# Recognition of Cmr5 by an antibody Fv

The target was the CRISPR type III-B/RAMP module-associated protein Cmr5 from Paenibacillaceae.

Target sequence: MISSEKRYAQAAYSSMTDGFDPKDAAVFGTICHQFPSMVRLNGLRLTAIFYDAKASASDSSVRSKAYSRYCKYMEQALELQGVRLSEFVNSPACDSIRYRLLSRQALAASIWFKRYAEAILKVDAEAQEVDA

Starting Fv, numbered sequentially along each chain: VH: EVQLQESGPSLVKPSQTLSLTCSVTGDITRRDYWSWIRKFPGNKLEYMGYIDFDGDTNYHPSLKSRISITRDTSKNQHYLQLSSVTTEDTATYYCANRSGTYWGEGTLVTVSA VL: DIVLTQSPATLSVTPGDSVSLSCRASQSVSGLLHWYQQKSHESPRLLIKYALELLSGIPSRFSGSGSGTDFTLSINSVETEDFGMYFCQQVSKWPLTFGGGTKLEIK

Structure prediction before any mutation:
């Protein structure tokens, strides 16, 4: 069993190294920076819905692939074993107490994604959000 | 609507490799994961493992040395290989999607000399 | 591994009876628990996900309750088509595991 911070770091690292296509770096790094800002502004529930909608776009674009990958590894960081974050936060299993905890965990995990986007992918916070 | 269909031999000899195919049709989403589940005589279910949309796999620890799940996205198929089978691997094998909302019909595989 | 213990193993009832099927987890699964029905010669059918959410197309006589480690599937006024096996599944921690099942049979 590992600490939450170590789990977040491992998920974030794997998202950028484990079968990662370097051509996707700019887009993936941008959505890593976008996530915590969107959670702070709109809350986790709406952010999860937005990310899942972008991930489920019918095309096979670099963007939909990048959103799919972010959702996958954020779900791993949150210990959602094959469960979609967007489905869980809208389910009756996610009451107000669980939702507040999950929101704090998602923000904490997202900081690791930002840090590694800067360190590994060389994508800085100055990148403009084009999907918002 | 998504439909899944298992195919492969129904009889396998001990020590051989069990190989099954799951064919998927319908409105397949990018985010779905594809699973193999088996049901032993006596109604015990075991979640064997899955392959995700990136091609990454996760296997039941007891099977990790013998199991391989792979896919061919151009054919919308995924595959189960289980090596070194014994009579204890006799079961009905199912493929299913991540949420468990779609299951194949199941195929009985008997391991017998 | 998280062990799911279902009780009773067999439940014999008359159509019209109301029943409750129990699933107890060896550790908390935080409501990440699903219920399946499997009739003879059929594939499992997902009835309830996340302990409480009834899937579209499943009759309203089915309901789920519970949290943490103790979960219940309830059937209000059993109908003849409800006889078969019922399994719970946890999706909280890898490996994903199923309960041993409860057989619902006609008395």
């Amino acid at each position: 069993m590992i600490s939450s911070e170590k789990r977040y770091a491992q998920a974030a690292y794997s998202s950028m190294t484990d079968g990662f296509d370097p051509k996707d770096a700019a887009v993936f790094g941008t959505i890593c920076h976008q996530f915590p800002s969107m959670v702070r502004l709109n809350g986790l529930r709406l952010t999860a819905i937005f990310y899942d909608a972008k991930a489920s776009a019918s095309d096979s674009s670099v963007r939909s692939k990048a959103y799919s990958r972010y959702c996958k590894y954020m779900e791993q960081a949150l210990e959602l074993q094959g469960v979609r974050l967007s489905e869980f936060v809208n389910s009756p299993a996610c009451d107000s107490i669980r939702y507040r905890l999950l929101s704090r965990q998602a923000l904490a995990a997202s900081i690791w994604f930002k840090r590694y986007a800067e360190a590994i992918l060389k994508v800085d916070a100055e990148a403009q959000e084009v999907d918002a | 609507e998504v439909q899944l269909q298992e195919s492969g031999p129904s009889l396998v000899k001990p020590s051989q490799t069990l190989s099954l195919t799951c064919s998927v049709t319908g409105d397949i989403t990018r985010r779905d994961y594809w699973s193999w589940i088996r049901k032993f005589p006596g109604n015990k279910l075991e979640y064997m493992g899955y392959i995700d949309f990136d091609g990454d796999t996760n296997y039941h620890p007891s099977l990790k040395s013998r199991i391989s799940i792979t896919r061919d996205t151009s054919k919308n198929q995924h595959y189960l290989q289980l090596s070194s089978v014994t009579t204890e691997d006799t079961a009905t094998y199912y493929c299913a999607n991540r949420s468990g909302t779609y299951w194949g019909e199941g195929t009985l595989v008997t391991v017998s000399a | 591994d998280i062990v799911l213990t279902q009780s009773p193993a067999t439940l014999s009832v008359t159509p019209g009876d109301s029943v409750s099927l129990s699933c107890r987890a060896s550790q908390s699964v935080s409501g990440l628990l699903h219920w399946y029905q499997q009739k003879s010669h059929e594939s499992p059918r997902l009835l309830i996900k996340y302990a409480l959410e009834l899937l579209s197309g499943i009759p309203s006589r089915f309901s789920g309750s519970g949290s943490g480690t103790d979960f219940t599937l309830s059937i209000n006024s059993v109908e003849t088509e409800d006889f078969g096996m019922y399994f719970c599944q946890q999706v909280s921690k890898w490996p994903l595991t199923f309960g041993g099942g409860t057989k619902l049979e006609i008395k």

The structures and binding effects described here, however plausible, were computed and not measured.

## Step 1: VH 31

The mutation was R to Y at position 31 of VH. The arginine formed salt bridges with target D52 and E75 and lay against A55, C71 and the like-charged R84. The variant's predicted affinity stayed level with the parent's, and the parent was kept. The tyrosine hydrogen-bonded to target S64 and rested on S68; these contacts and relief from repulsion may have offset the lost salt bridges.

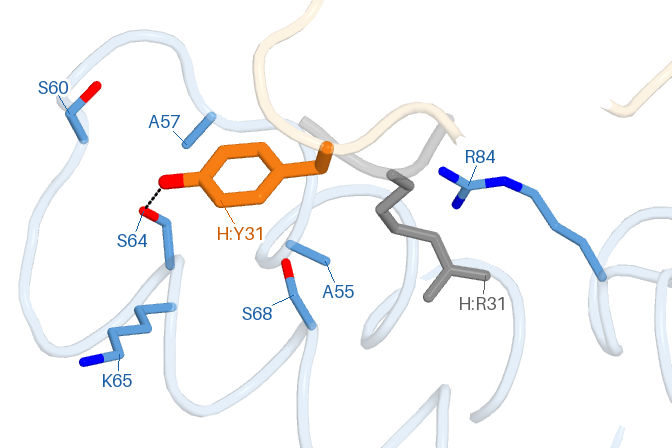
VH R to Y at position 31 near target A55, S64, S68 and R84, with the old side chain gray, the new one orange and target residues blue. The close-ups each come from a single predicted structure, whose polar contacts are dashed; a bond that most other predictions lack is treated as absent in the text.

## Step 2: VL 52

VL received L to F at position 52, where leucine rested on target P92. Predicted affinity was essentially unaltered, so leucine stayed. Phenylalanine met the same proline, and its extra bulk apparently found nothing further to cover.

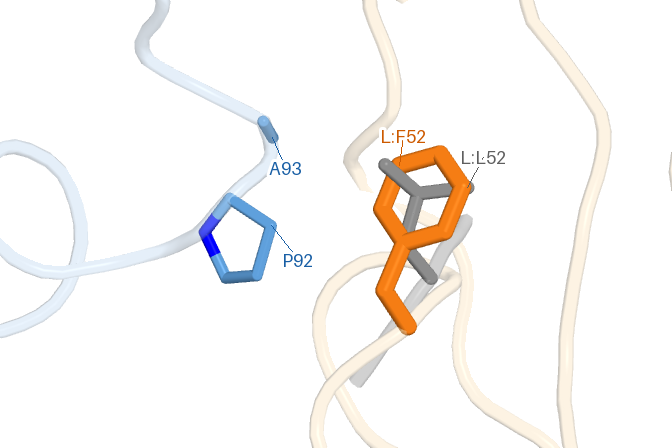
VL L to F at position 52 beside target P92 and A93.

## Step 3: VH 31 and 53

In VH, R to Y at position 31 was paired with F to E at position 53. The arginine bridged to target D52 and E75, while the phenylalanine covered S68 and K72. Computed binding decreased, and both mutations were dropped. VH Y31 now hydrogen-bonded to target E75 and lay against A55, S68, C71 and R84, while VH E53 made only a hydrogen bond to S68. Since the tyrosine alone had been neutral, losing the ring against target K72 was the likelier cost.

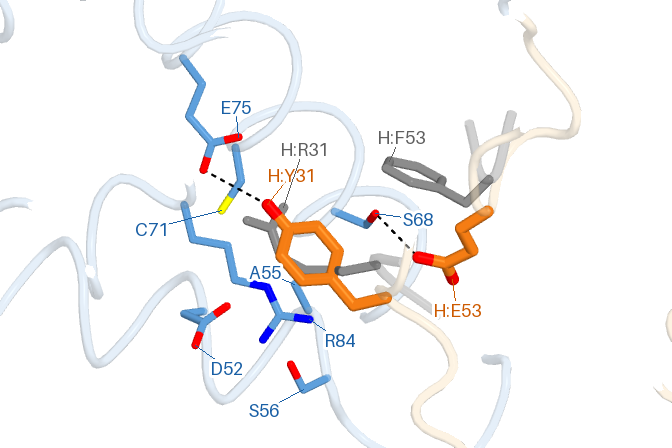
VH R to Y at position 31 and F to E at position 53, with target D52, S68, E75 and R84.

## Step 4: VH 29 and 101

VH received T to R at position 29 and T to D at position 101. The first threonine grazed target R84; the second had no lasting contact. Predicted affinity rose, and this variant became the parent. VH R29 sat near the like-charged target R84, VH D101 made no stable contact, and VH R31 gained contact with S68. These contacts did not readily explain the gain.

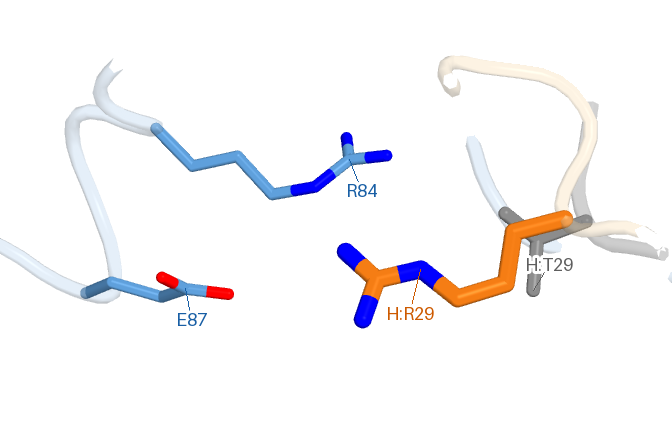
VH T to R at position 29, with target R84 and E87.

## Step 5: VH 54 and VL 93

The mutations were D to I at position 54 of VH and K to Y at position 93 of VL. The aspartate paired with target R69 and K72, whereas the lysine had no regular partner. Predicted affinity was compromised, and the parent stood. VH I54 only brushed target K65, R69, K72 and Y73, VL Y93 grazed E79, and VH R31 lost packing. A hydrocarbon side chain probably suited this basic patch poorly, although the mutations were not separated.

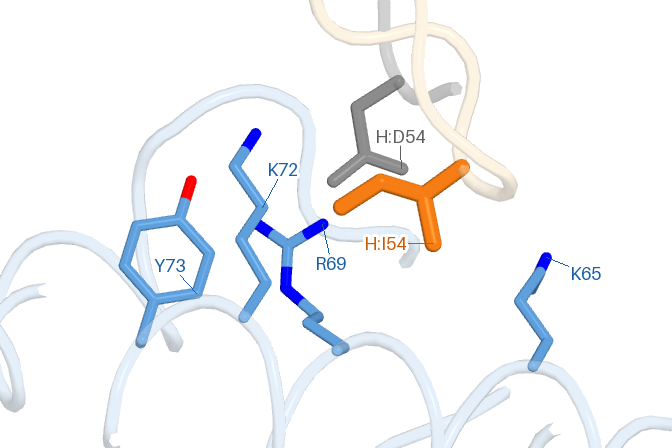
VH D to I at position 54 among target K65, R69, K72 and Y73.

## Step 6: VH 30

The mutation was R to P at position 30 of VH, where arginine hydrogen-bonded to the backbone of target D59. Computed binding increased, and proline was carried forward. It nestled against target S56 and S58. Next door, VH R31 gave up its salt bridge with D52 and hydrogen-bonded to S64 and the backbones of A55 and A57. A compact residue probably let this part of CDR-H1 settle against the target.

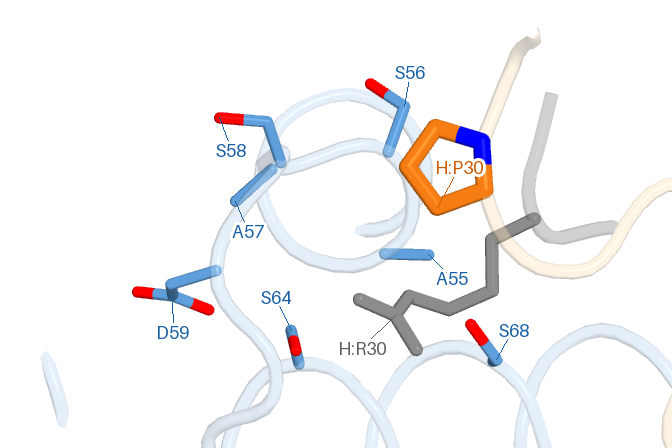
VH R to P at position 30, with target A55, S56, S58 and D59.

## Step 7: VH 55, VL 92 and VL 94

G to D at position 55 of VH accompanied S to R at position 92 and W to Y at position 94 of VL. The glycine had no persistent contact, the serine skimmed target E79, and the tryptophan skimmed Q81. Predicted affinity rose above the parent's, and all three were retained. VL R92 engaged target E79 through a salt bridge and a backbone hydrogen bond, and VL Y94 lay against Q81 and G82. With VH D55 still unengaged, a closer fit of CDR-L3 to this target loop was the likeliest explanation.

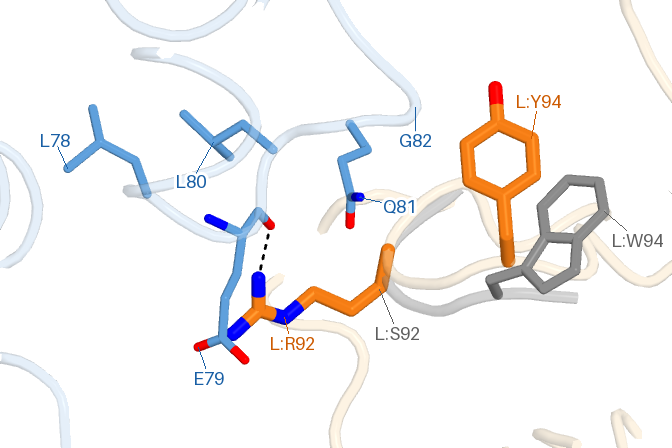
VL S to R at position 92 and W to Y at position 94 along target E79, Q81 and G82.

## Step 8: VH 31 and VL 92

R to K at position 31 of VH was combined with R to L at position 92 of VL. The VH arginine hydrogen-bonded to target A55, A57, D59, S64 and S68, and the VL arginine held E79. Predicted affinity was severely compromised, and the variant was discarded. VH K31 kept the bonds to target A57, D59 and S64, but VL L92 made only glancing contacts. Leaving E79 without this charged partner was a plausible cause, though the lysine may have contributed.

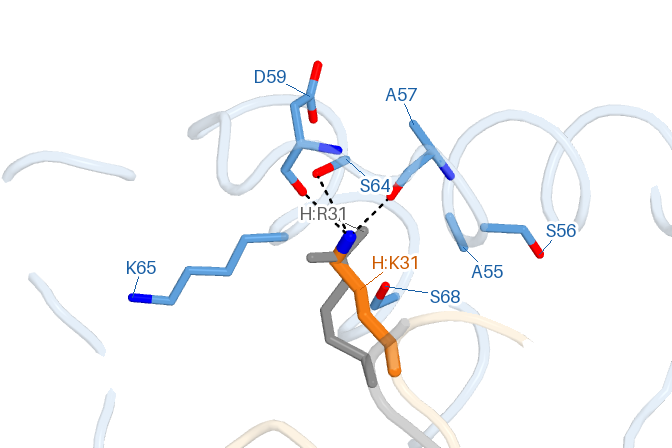
VH R to K at position 31, with target A55, A57, D59, S64 and S68.

## Step 9: VL 30, 32 and 94

VL received S to N at position 30, L to F at position 32 and Y to K at position 94. The serine's backbone hydrogen-bonded to target R98, the leucine touched V83 and F88, and the tyrosine covered Q81 and G82. Computed binding decreased sharply, so none was kept. VL N30 lost the hydrogen bond, VL F32 kept the leucine's partners, and VL K94 reached only Q81. VH R98 also lost contacts with target V83 and R84, suggesting a disturbance across both chains that could not be traced to one mutation.

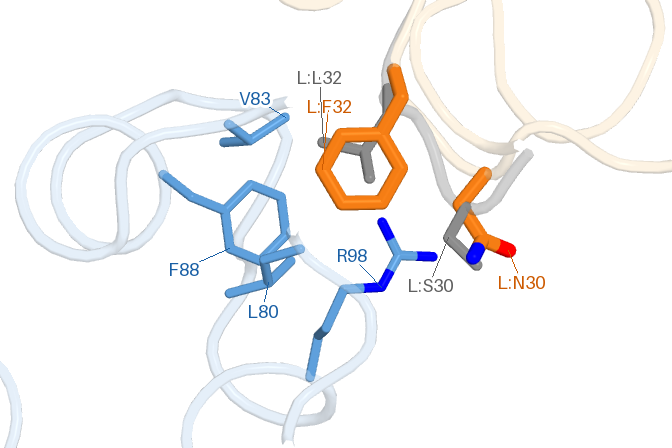
VL S to N at position 30 and L to F at position 32, with target L80, V83, F88 and R98.

## Step 10: VH 33, VH 98 and VL 31

VH received Y to P at position 33 and R to K at position 98, and VL received G to W at position 31. The tyrosine grazed target K72 and the glycine grazed A93, while the arginine bridged to E75 and hydrogen-bonded to the backbones of Q81 and V83. Predicted affinity sank far below that of the parent, which was retained.

VL W31 reached target F88, A93 and R98, but VH P33 had no partner and VH K98 lost the bonds to E75 and V83. Lysine probably could not span the same acceptors as arginine's broad guanidinium group. Proline may also have distorted CDR-H1, whose contacts shifted.

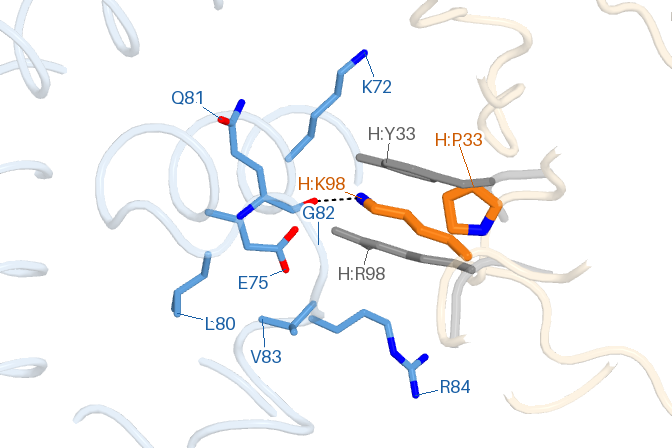
VH Y to P at position 33 and R to K at position 98, with target K72, E75, Q81 and V83.

## Step 11: VH 29 and VL 53

The mutations were R to W at position 29 of VH and E to V at position 53 of VL. By now the arginine bridged to target D52 and lay along R84; the glutamate touched P92. Predicted affinity was weakened, and the parent stood. VL V53 still touched target P92, and VH W29 met R84 and hydrogen-bonded to S56. The missing salt bridge, along with contacts lost by VH P30 and R31, may have explained the decline.

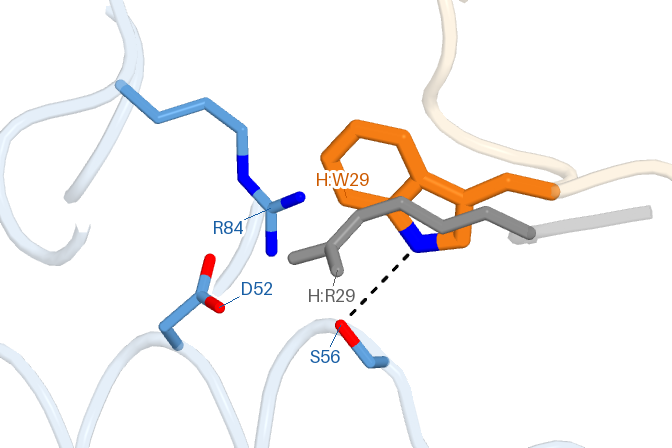
VH R to W at position 29, with target D52, S56 and R84.

## Step 12: VH 31 and VL 31

R to N at position 31 of VH was paired with G to V at position 31 of VL. The arginine held its hydrogen-bond network from target A55 to S68, while the glycine scarcely reached A93. Computed binding increased, making this the new parent. VH N31 touched the target only lightly, but VL V31 fitted against F88, A93 and R98. VL L32 also gained contact with target L80, and VL K49 with E87. Added nonpolar packing plausibly outweighed the lost hydrogen bonds, though neither mutation was tested alone.

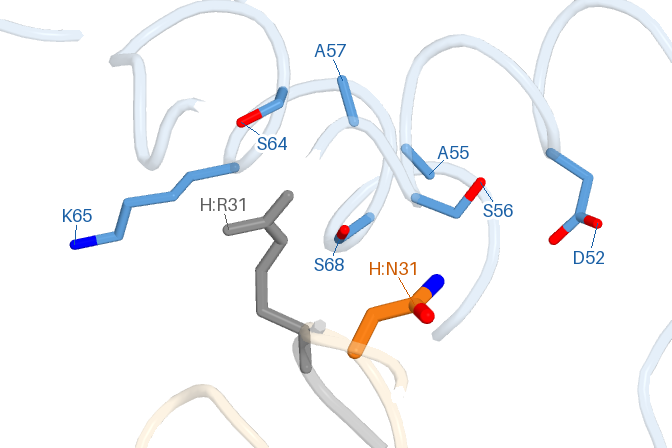
VH R to N at position 31, with target D52, A55, S56 and S68.

## Step 13: VH 29, VH 53 and VL 49

VH received R to S at position 29 and F to Y at position 53, and VL received K to P at position 49. The arginine paired with target D52, the phenylalanine covered S68, R69 and K72, and the framework lysine paired with E87. Predicted affinity fell far below the parent's, and all three were dropped. VH S29 and VL P49 lost those salt bridges, VH Y53 retained only target S68, and VH D54 parted from K72. Losses at several separate sites probably added up.

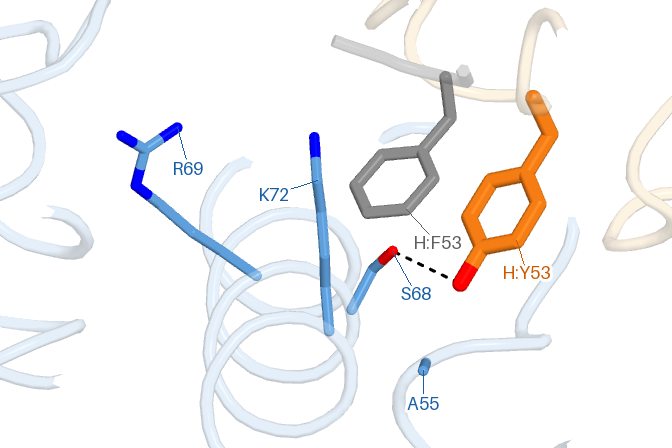
VH F to Y at position 53, with target S68, R69 and K72.

## Step 14: VH 54 and VL 94

The mutations were D to N at position 54 of VH and Y to H at position 94 of VL. The aspartate bridged to target R69 and K72, and the tyrosine lay against Q81 and hydrogen-bonded to it. Predicted affinity was about unaltered, and the parent remained. VL H94 kept the packing and its own backbone bond to Q81. VH N54 lost the salt bridges, but VH D56 picked up target R69, which may have compensated.

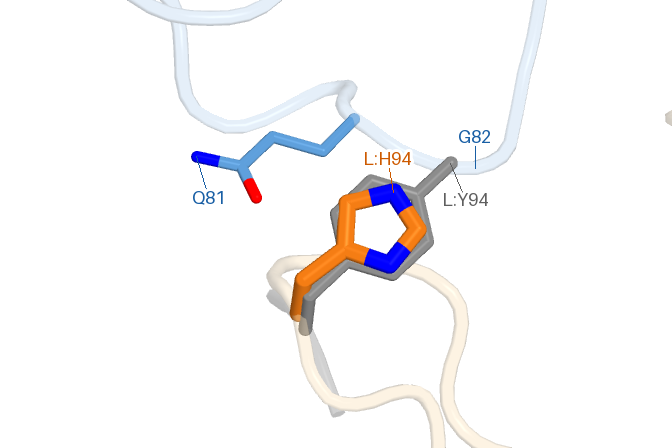
VL Y to H at position 94 beside target Q81 and G82.

## Step 15: VH 30 and VL 31

P to Y at position 30 of VH accompanied V to Y at position 31 of VL. The proline sat against target S56 and S58, and the valine against F88, A93 and R98. Computed binding decreased greatly, and the variant was set aside. VH Y30 reached instead to target S60, K65 and S68, while VL Y31 lost F88. VL contacts with target E79, E87 and S91 also suffered. One or both rings were probably too bulky.

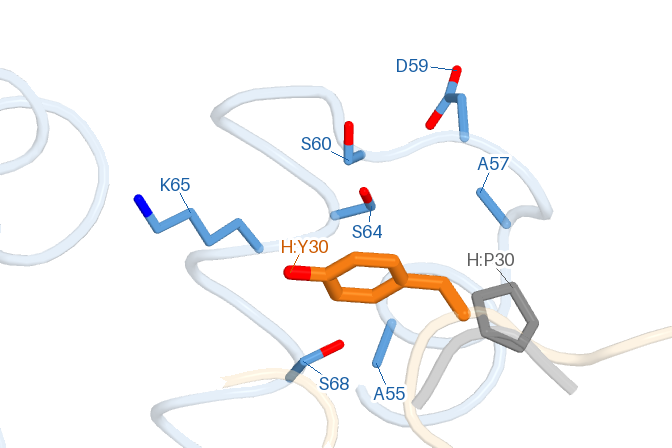
VH P to Y at position 30, with target S60, K65 and S68.

## Step 16: VH 56, VL 31 and VL 94

D to G at position 56 of VH joined V to I at position 31 and Y to D at position 94 of VL. The aspartate paired with target K72, the valine met F88, A93 and R98, and the tyrosine engaged Q81. Predicted affinity stayed level, leaving the parent in place. VL I31 kept the valine's partners, and VL D94 still held Q81 through packing and its backbone. VH G56 made no contact, VH D54 lost target K72, and VH R98 lost its bonds to E75 and V83. The contacts did not explain why these losses were tolerated.

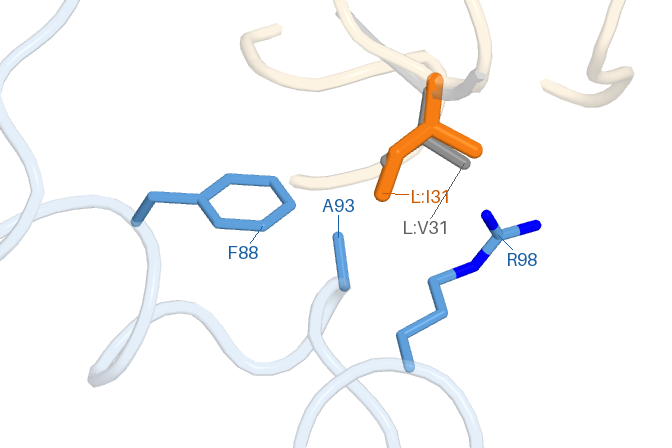
VL V to I at position 31, with target F88, A93 and R98.

## Step 17: VH 30

The mutation was P to A at position 30 of VH, where proline touched target S56 and S58. Predicted affinity was essentially unchanged, and proline was kept. Alanine merely brushed target A57, suggesting that small size mattered more here than proline's rigidity or particular contacts.

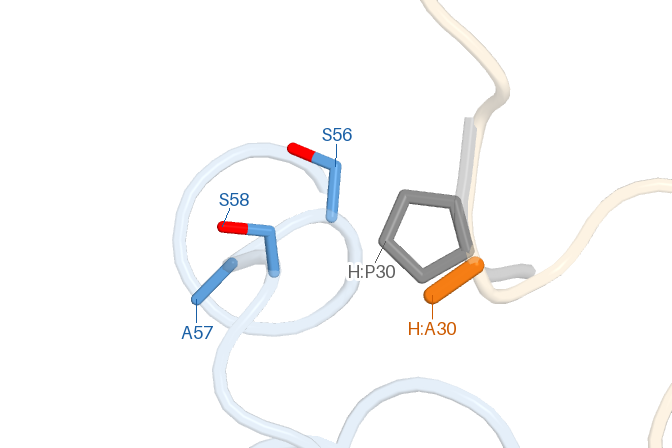
VH P to A at position 30 beside target S56, A57 and S58.

## The final design

The best design came from step 12, with a confidently modelled interface and predicted binding far better than the starting Fv's. It carried R29, P30, N31, D55 and D101 in VH, and V31, R92 and Y94 in VL.

Final sequences: VH: EVQLQESGPSLVKPSQTLSLTCSVTGDIRPNDYWSWIRKFPGNKLEYMGYIDFDDDTNYHPSLKSRISITRDTSKNQHYLQLSSVTTEDTATYYCANRSGDYWGEGTLVTVSA VL: DIVLTQSPATLSVTPGDSVSLSCRASQSVSVLLHWYQQKSHESPRLLIKYALELLSGIPSRFSGSGSGTDFTLSINSVETEDFGMYFCQQVRKYPLTFGGGTKLEIK

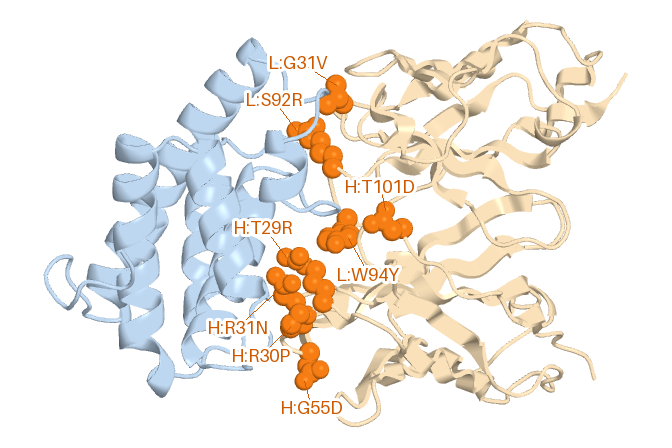
The final complex, with the target pale blue, the Fv pale orange and side chains differing from the start as orange spheres.

## What the target favored

The predictions favored matching the target's charges patch by patch. VH R29, VH R98 and VL K49 faced target D52, E75 and E87, respectively, while VL R92 and K93 faced E79. VH D52, D54 and D56 answered the basic patch at target R69 and K72, with VH F53 lying across it. Individual aspartates appeared replaceable, since variants with asparagine at VH 54 or glycine at VH 56 held level.

Elsewhere, the predictions favored modest size: proline or alanine at VH 30, and valine or isoleucine at VL 31 against target F88, A93 and R98. VL L32, Y50, L52 and V91 completed the packing around target L80, V83, F88 and P92. VH 31 did not require arginine, and VL 94 accepted tyrosine, histidine or aspartate, probably because its backbone bonded to target Q81.

The predictions disfavored variants with large rings at VH 30 or VL 31, isoleucine at VH 54, or a replacement for VH R29, F53 or R98, or VL K49 or R92. Each of these came with other mutations, so the individual costs remained inferences.